Biochemist: The target is an ABM domain-containing protein from Rhodobacterales: MGVIHLTGTLRCAPDQQQNVRDALPDHIALTRAEPGCLEFEVVETAPGLFAVSELFSDQAAFDAHQTRTRASAWFAVSEGMVREYKITTV

The starting binder is a nanobody: EVQLVESGGGLVQPGGSLTLSCAASGSISSIKLMAWYRQAPGKKRELVAGISRSGKNVRMDSVKGRFTISRDNAKNSVYLQMNSLRAEDTAVYYCAALPYKGSSTWYWGQGTLVTVSS

This is the structural model for those sequences.
Amino acid sequence: MGVIHLTGTLRCAPDQQQNVRDALPDHIALTRAEPGCLEFEVVETAPGLFAVSELFSDQAAFDAHQTRTRASAWFAVSEGMVREYKITTV
Amino acid sequence: EVQLVESGGGLVQPGGSLTLSCAASGSISSIKLMAWYRQAPGKKRELVAGISRSGKNVRMDSVKGRFTISRDNAKNSVYLQMNSLRAEDTAVYYCAALPYKGSSTWYWGQGTLVTVSS
Repeated sequence: MGVIHLTGTLRCAPDQQQNVRDALPDHIALTRAEPGCLEFEVVETAPGLFAVSELFSDQAAFDAHQTRTRASAWFAVSEGMVREYKITTV
Repeated sequence: EVQLVESGGGLVQPGGSLTLSCAASGSISSIKLMAWYRQAPGKKRELVAGISRSGKNVRMDSVKGRFTISRDNAKNSVYLQMNSLRAEDTAVYYCAALPYKGSSTWYWGQGTLVTVSS
């Protein structure tokens, strides 16, 4: 159909911040290795606040990413975080 | 604001070749994704090929082996080499860019017509 663009923020509590920072590099690397992942960035813009930008080649690639993520160590670390996402298809 | 400058469209016989070029200008320091889309009359616009800042790329199945996308990140430019052109490749081709900073807004070129006909 078209390129999937997700943008938004993740927020975690102060006592979770280091665990999130420790888990992010592996999550980013695994995501960037997924078929159809064109770009994946997570950047801490303030303590405990992370800006997210994701590009996937199609809906199937995005769905596969969501499935892998739900089964990953990142899911457990990030479960309590507050997410505010916007998804568009181009 | 980003402006995209396209070139390279035209009329070509089946089996022929064309190179499309697209350069981004304006206030962008880098571009997250550059892509070519096409739209034939009566059809939806479709992704033809895209290339990310990191060099990851995708091409629709029907153009694999015939079209090659490349990117010069320093110039914020993308190129589409189209070989072995077929009548079904006839369309208006649009360059599209998603800038890195501060926006989910896609920028589009004016479109360039590619006509493949005997």

Structural biologist: None of these binders has been made or assayed, so every structure and binding effect is a prediction.

Biochemist: Numbering each chain sequentially, the first mutant is p.Ser52Arg + p.Leu98Ile. The binder's Ser52, in CDR2, hydrogen-bonds to target Glu39 and the Leu38 backbone, while its Leu98, in CDR3, rests on target His5 and Leu55. Is this a stronger or weaker binder than our template, the starting nanobody?

Structural biologist: Far weaker, by prediction, with no reliable bound arrangement. Arginine may be too large for serine's snug polar site, but the two edits' effects cannot be separated.

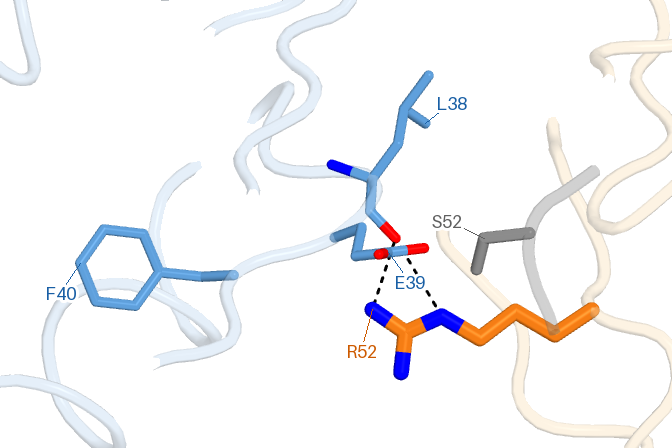
The p.Ser52Arg edit, with the old side chain in gray, the new one in orange, and target Leu38, Glu39 and Phe40 in blue. In every panel, a dashed line is a polar contact in that particular model; some don't hold up in repeat predictions, and the text doesn't count them.

Biochemist: Leu33, in CDR1, lies against target Val3, Leu38 and Leu55. What would you anticipate from p.Leu33Ala?

Structural biologist: A large decline in predicted binding, and no convincing complex. Those target residues form a hydrophobic patch on the strands, which alanine is probably too short to cover.

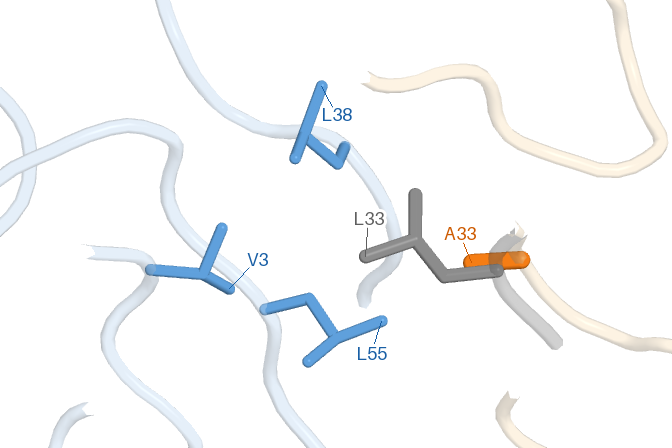
The p.Leu33Ala mutant laid onto the template's pose, beside target Val3, Leu38 and Leu55.

Biochemist: Val58, in CDR2, touches target Leu38 and Ser57, and Tyr100, in CDR3, leans on and hydrogen-bonds to target Glu41. Is p.Val58Asp + p.Tyr100Phe going to bind worse?

Structural biologist: No, about equally in the predictions. Asp58 hydrogen-bonds to target Ser57 but leaves Leu38, Phe100 has no lasting contact, and binder Lys56 gains a bond to the target's Glu34 backbone. The gains and losses may offset each other.

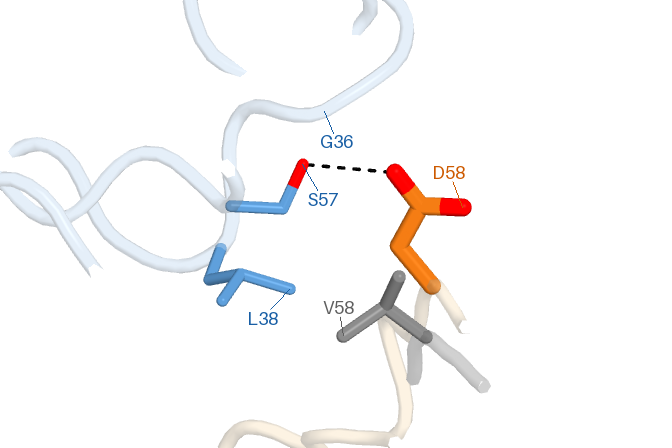
The p.Val58Asp edit near target Gly36, Leu38 and Ser57.

Biochemist: Back to binder Leu98, which sits on target His5 and Leu55. Is p.Leu98Thr stronger or weaker than the template?

Structural biologist: Neither, it is predicted to be about on par. The smaller threonine keeps only Leu55. Binder Lys32 loses target Leu55 and binder Tyr100 loses Glu41, but CDR3's Lys101, Ser103 and Ser104 pick up target Glu41, His5 and Lys86, respectively. The loop seems able to compensate by resettling.

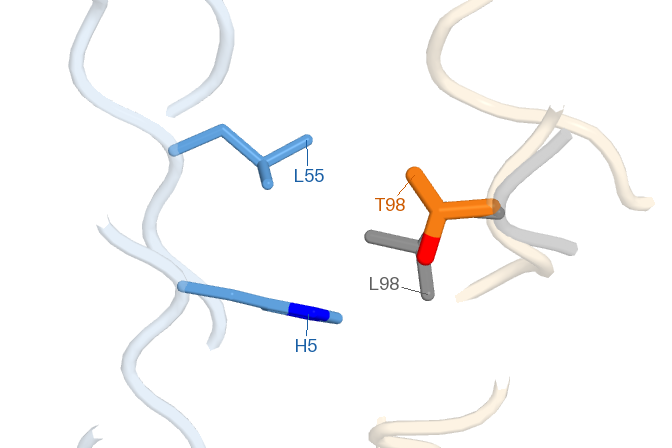
The p.Leu98Thr edit with target His5 and Leu55.

Biochemist: Asn57, in CDR2, only grazes target Leu38. What do you expect from p.Asn57Phe?

Structural biologist: Essentially no change in computed binding. Phenylalanine also just brushes Leu38, so its extra hydrophobic surface probably finds little to bury itself against.

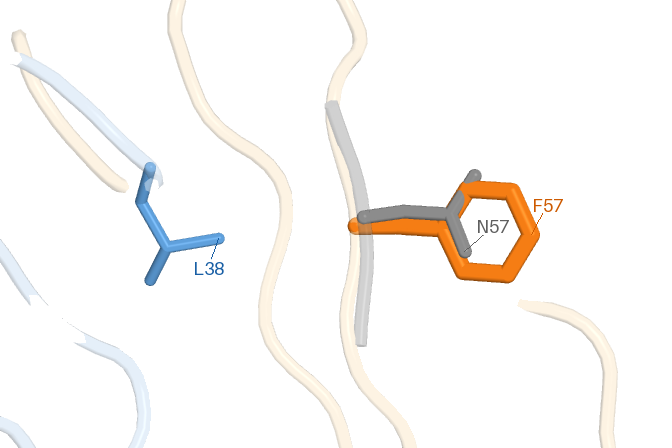
The p.Asn57Phe edit beside target Leu38.

Biochemist: The p.Asn57Thr + p.Ser103Thr mutant changes that same residue and CDR3's Ser103, which skims target His5. Will it bind worse?

Structural biologist: No, it is modelled to bind about equally. Both threonines stay at the fringe of the interface, where swapping small polar side chains appears to matter little.

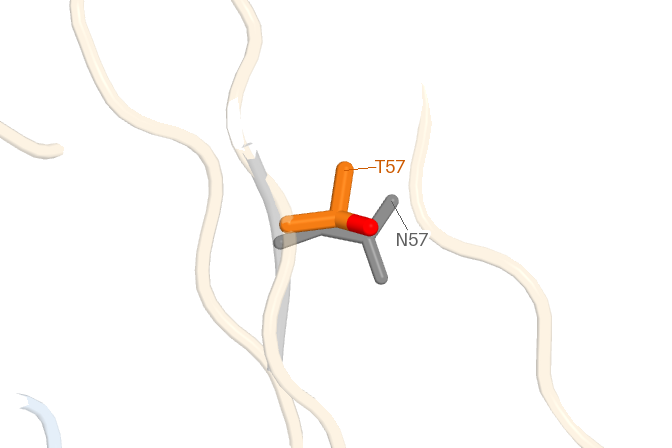
The p.Asn57Thr edit, with no target residue near enough to draw.

Biochemist: With p.Tyr100Ala, the binder loses both the ring and the hydroxyl that meet target Glu41. Stronger or weaker?

Structural biologist: Neither, predicted binding stays about level. Ala100 makes no persistent contact. Together with the earlier phenylalanine, this suggests that tyrosine's hydrogen bond adds little, perhaps because water serves the glutamate just as well.

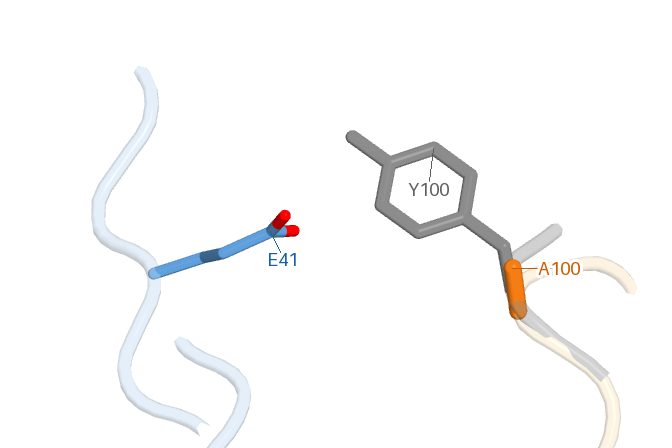
The p.Tyr100Ala edit next to target Glu41.

Biochemist: Lys32, in CDR1, lies across target Glu39 and Leu55 and hydrogen-bonds to Ser53. What outcome would you anticipate for p.Lys32Tyr?

Structural biologist: An improvement in predicted binding, so this becomes the template. Tyrosine keeps those contacts, and its rigid ring may fit against the strands better than a flexible lysine. CDR3 also shifts: Lys101 gains a salt bridge with target Glu41 and backbone hydrogen bonds to His5 and Ser53, while binder Leu98 and Tyr100 release target Leu55 and Glu41. Some of the benefit may therefore be indirect.

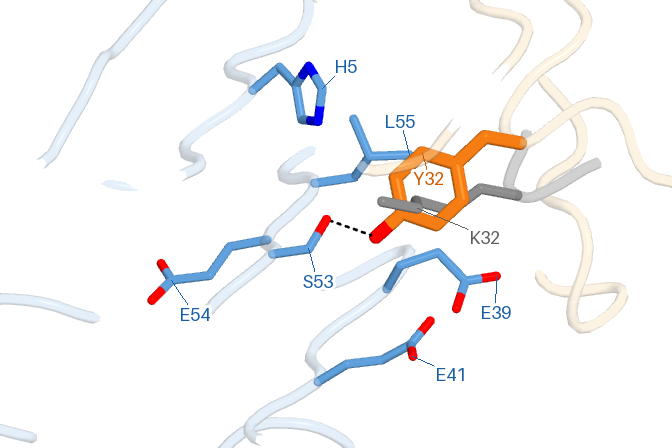
The p.Lys32Tyr edit among target His5, Glu39, Glu41, Ser53 and Leu55.

Biochemist: Binder Tyr32 now meets target Glu39, Ser53 and Leu55, and binder Leu98 meets His5. Is p.Tyr32Pro + p.Leu98Phe going to bind worse?

Structural biologist: Yes, far worse by prediction, and the binder has no dependable placement. Proline removes the ring and hydroxyl of tyrosine and could distort CDR1, while phenylalanine could crowd its neighbors. Either or both may be responsible.

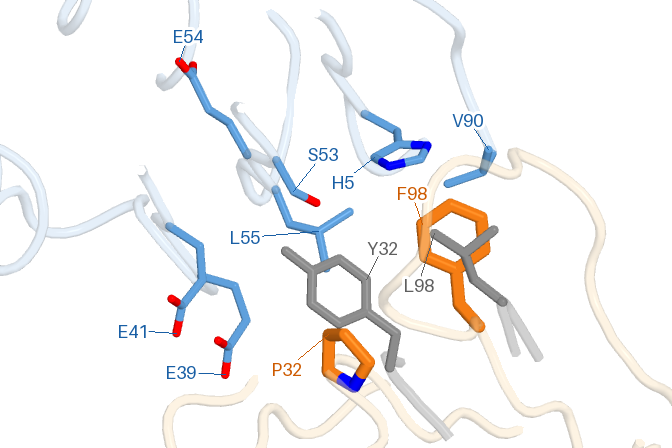
The p.Tyr32Pro + p.Leu98Phe edits with target His5, Glu39, Ser53, Leu55 and Val90.

Biochemist: Trp106, in CDR3, presses against target Val3 and Val90. Is p.Trp106Leu stronger or weaker than the template?

Structural biologist: Stronger, as computed, and it joins p.Lys32Tyr in the template. Leu106 touches only Val90. The binder also loses the Arg53 salt bridge to target Glu41, the Val58 contact with target Leu38, and the Lys101 backbone bond to target Ser53. These losses don't explain the gain, though a smaller side chain may be easier to accommodate.

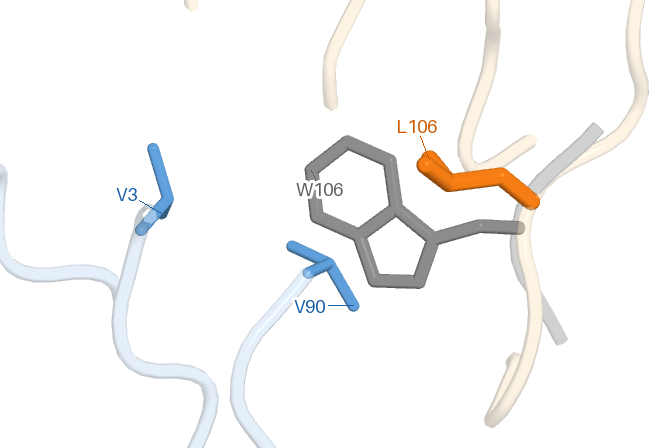
The p.Trp106Leu edit with target Val3 and Val90.

Biochemist: In this template, binder Leu98 contacts target His5 and Val90. What would you expect of p.Leu98Ile alone?

Structural biologist: A decline in modelled binding. Ile98 keeps both partners, and binder Tyr32, Tyr37 and Arg53 even gain contacts with target His5, Val90 and Glu41, respectively. Nothing there accounts for the drop. Possibly isoleucine's branch next to the backbone sits awkwardly in this loop.

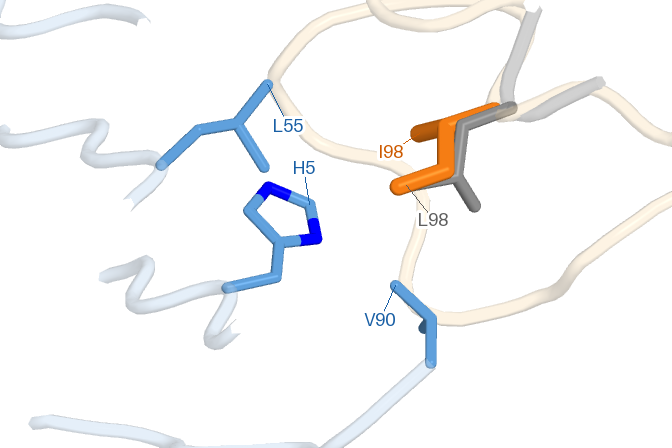
The p.Leu98Ile edit near target His5, Leu55 and Val90.

Biochemist: Binder Val58 now rests only on Ser57, in a target loop. Will p.Val58Gln bind worse?

Structural biologist: Yes, it is predicted to be far worse, although glutamine keeps that contact and adds a hydrogen bond to the Ser57 backbone. The contacts leave this unexplained. Aspartate is tolerated in the earlier double mutant, so glutamine's length or the changed template seems a likelier cause than polarity alone.

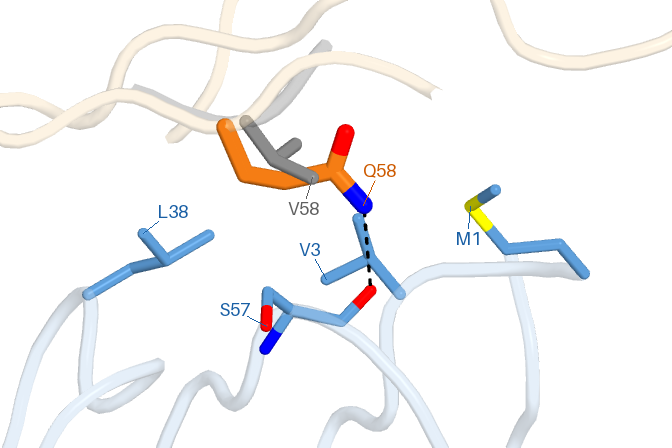
The p.Val58Gln edit with target Met1, Val3, Leu38 and Ser57.

Biochemist: In CDR1, Tyr32 engages target Glu39, Ser53 and Leu55, while its neighbor Leu33 covers target Val3 and Leu55. Is p.Tyr32Asn + p.Leu33Ile stronger or weaker?

Structural biologist: Much weaker in the predictions, which yield no trustworthy complex. Asparagine is shorter and more polar than tyrosine, and isoleucine differs in shape from leucine. Together they may spoil the fit around target Leu55, but neither can be singled out.

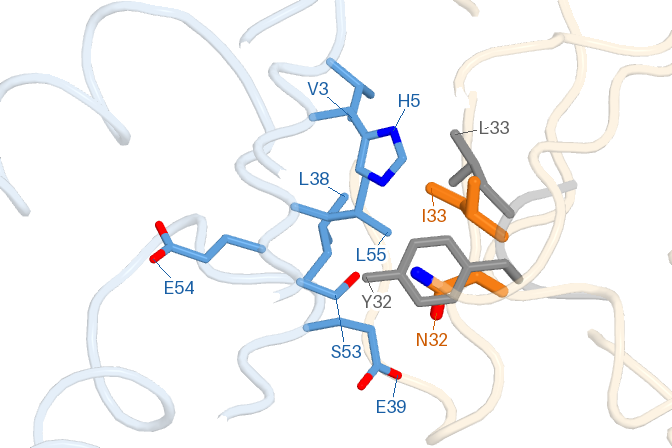
The p.Tyr32Asn + p.Leu33Ile edits facing target Val3, Glu39, Ser53 and Leu55.

Biochemist: Lys56, in CDR2, lies along target Leu38 and hydrogen-bonds to the backbone of target Arg32 and Cys37. What do you anticipate from p.Lys56Phe?

Structural biologist: A steep decline in predicted binding, with no well-defined docking. Lysine's amino group can donate hydrogen bonds to backbone carbonyls and a phenyl ring cannot, so the edit probably removes an anchor.

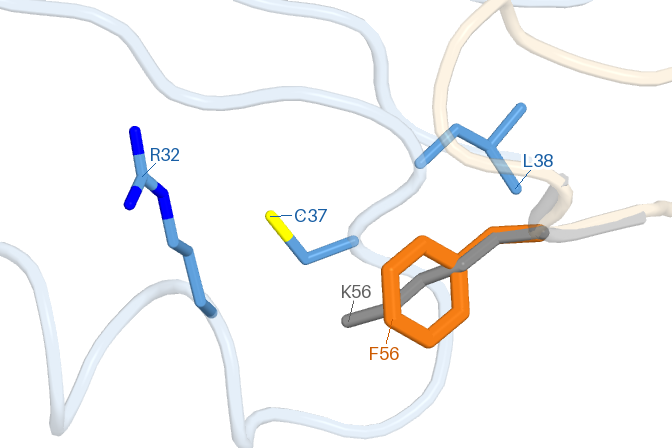
The p.Lys56Phe edit beside target Arg32, Cys37 and Leu38.

Biochemist: Next is p.Tyr32Leu + p.Ser104Asp. Binder Tyr32 contacts target Glu39, Ser53 and Leu55, whereas CDR3's Ser104 has no stable partner. Is this mutant going to bind worse?

Structural biologist: No, about equally as modelled, so the template stays. Leu32 covers target His5, Glu39 and Leu55 without the Ser53 bond, and Asp104 touches target Thr88 and forms a salt bridge with Lys86. Binder Lys101 loses target His5, Glu41 and Ser53, while binder Tyr100 regains Glu41. Leucine may be an adequate substitute, or the new salt bridge may mask its cost.

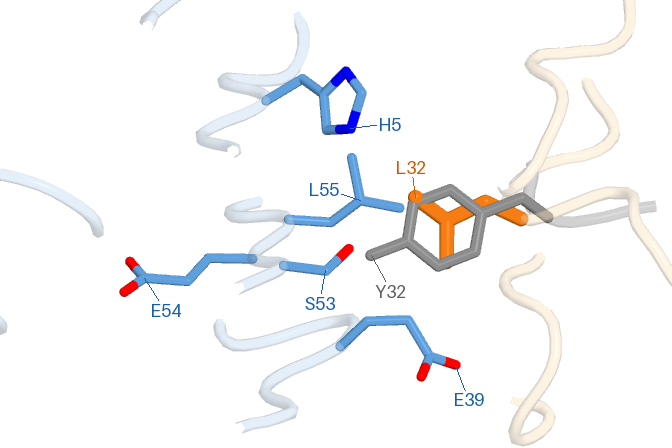
The p.Tyr32Leu edit with target His5, Glu39, Ser53 and Leu55.

Biochemist: Binder Ser103 now hydrogen-bonds through its backbone to target His5. Is p.Ser103Gln stronger or weaker than the template?

Structural biologist: Neither, its computed binding is about the same. Gln103 keeps the bond, and a main-chain contact presumably depends little on the side chain.

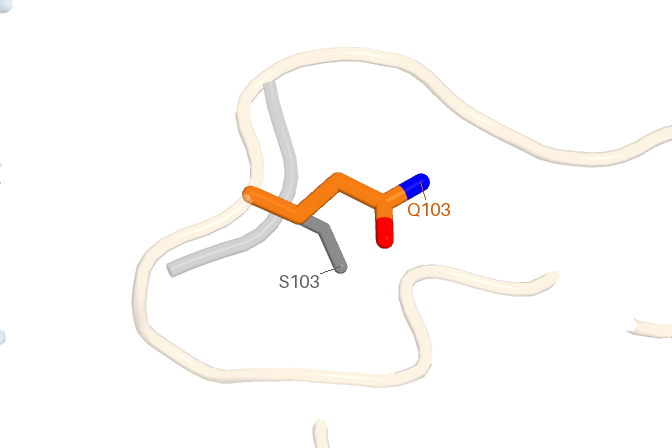
The p.Ser103Gln edit, with no target residue close enough to be shown.

Biochemist: Binder Leu98 touches target His5 and Val90, and Gly102, also in CDR3, has no consistent contact. What would you anticipate from p.Leu98Ile + p.Gly102Leu?

Structural biologist: An improvement in predicted binding, and both edits are kept. Ile98 retains only Val90, and Leu102 just brushes target Thr7, Val52 and Ser53. Binder Tyr32 gains target His5, binder Arg53 recovers its salt bridge to Glu41, and binder Lys101 its backbone bond to Ser53. Binder Ser103 and Leu106 lose their contacts. Since p.Leu98Ile alone is unfavorable on the same template, p.Gly102Leu makes the difference, perhaps by restricting a flexible loop. Whether it would help without Ile98 is unknown.

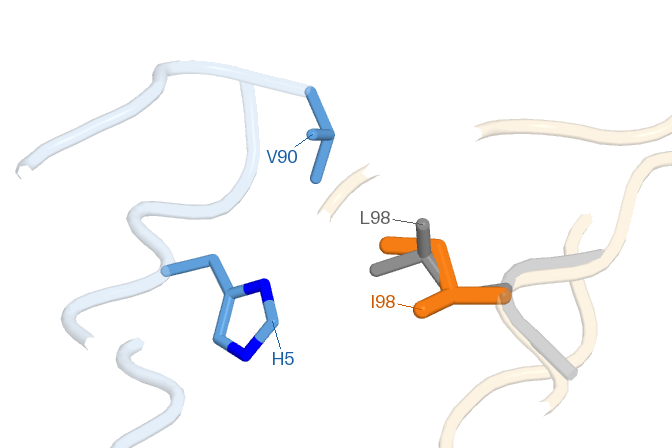
The p.Leu98Ile edit with target His5 and Val90.

Biochemist: Which design ranks highest overall?

Structural biologist: That one, carrying p.Lys32Tyr + p.Leu98Ile + p.Gly102Leu + p.Trp106Leu. It is predicted to bind far better than the start, with a confidently modelled interface. Its sequence is: EVQLVESGGGLVQPGGSLTLSCAASGSISSIYLMAWYRQAPGKKRELVAGISRSGKNVRMDSVKGRFTISRDNAKNSVYLQMNSLRAEDTAVYYCAAIPYKLSSTLYWGQGTLVTVSS

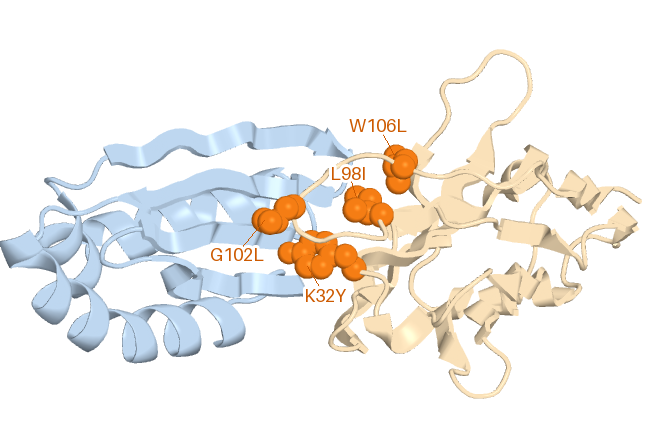
The whole final complex, with the target in pale blue, the binder in pale orange, and side chains that differ from the start as orange spheres.

Biochemist: So what does this target want from a binder?

Structural biologist: The predictions favor hydrophobic cover over its strands, flanked by polar anchors. In CDR1, that means leucine at 33 against target Leu55, and tyrosine rather than lysine at 32. In CDR2, they favor keeping the small Ser52, which joins Ser54 in bonding to target Leu38 and Glu39, and keeping Lys56 to reach the target's backbone. Valine suits binder position 58. Binder Arg53 and Lys101 pair with target Glu41, although no edit probes them directly.

In CDR3, the predictions favor leucine over tryptophan at 106, and isoleucine at 98 only alongside leucine at 102. Binder positions 57, 100 and 103 appear tolerant but offer no gain with the side chains tried. The predictions argue against alanine at 33, phenylalanine at 56 and glutamine at 58. Less certainly, since these come only in double mutants, they also disfavor arginine at 52 and proline or asparagine at 32.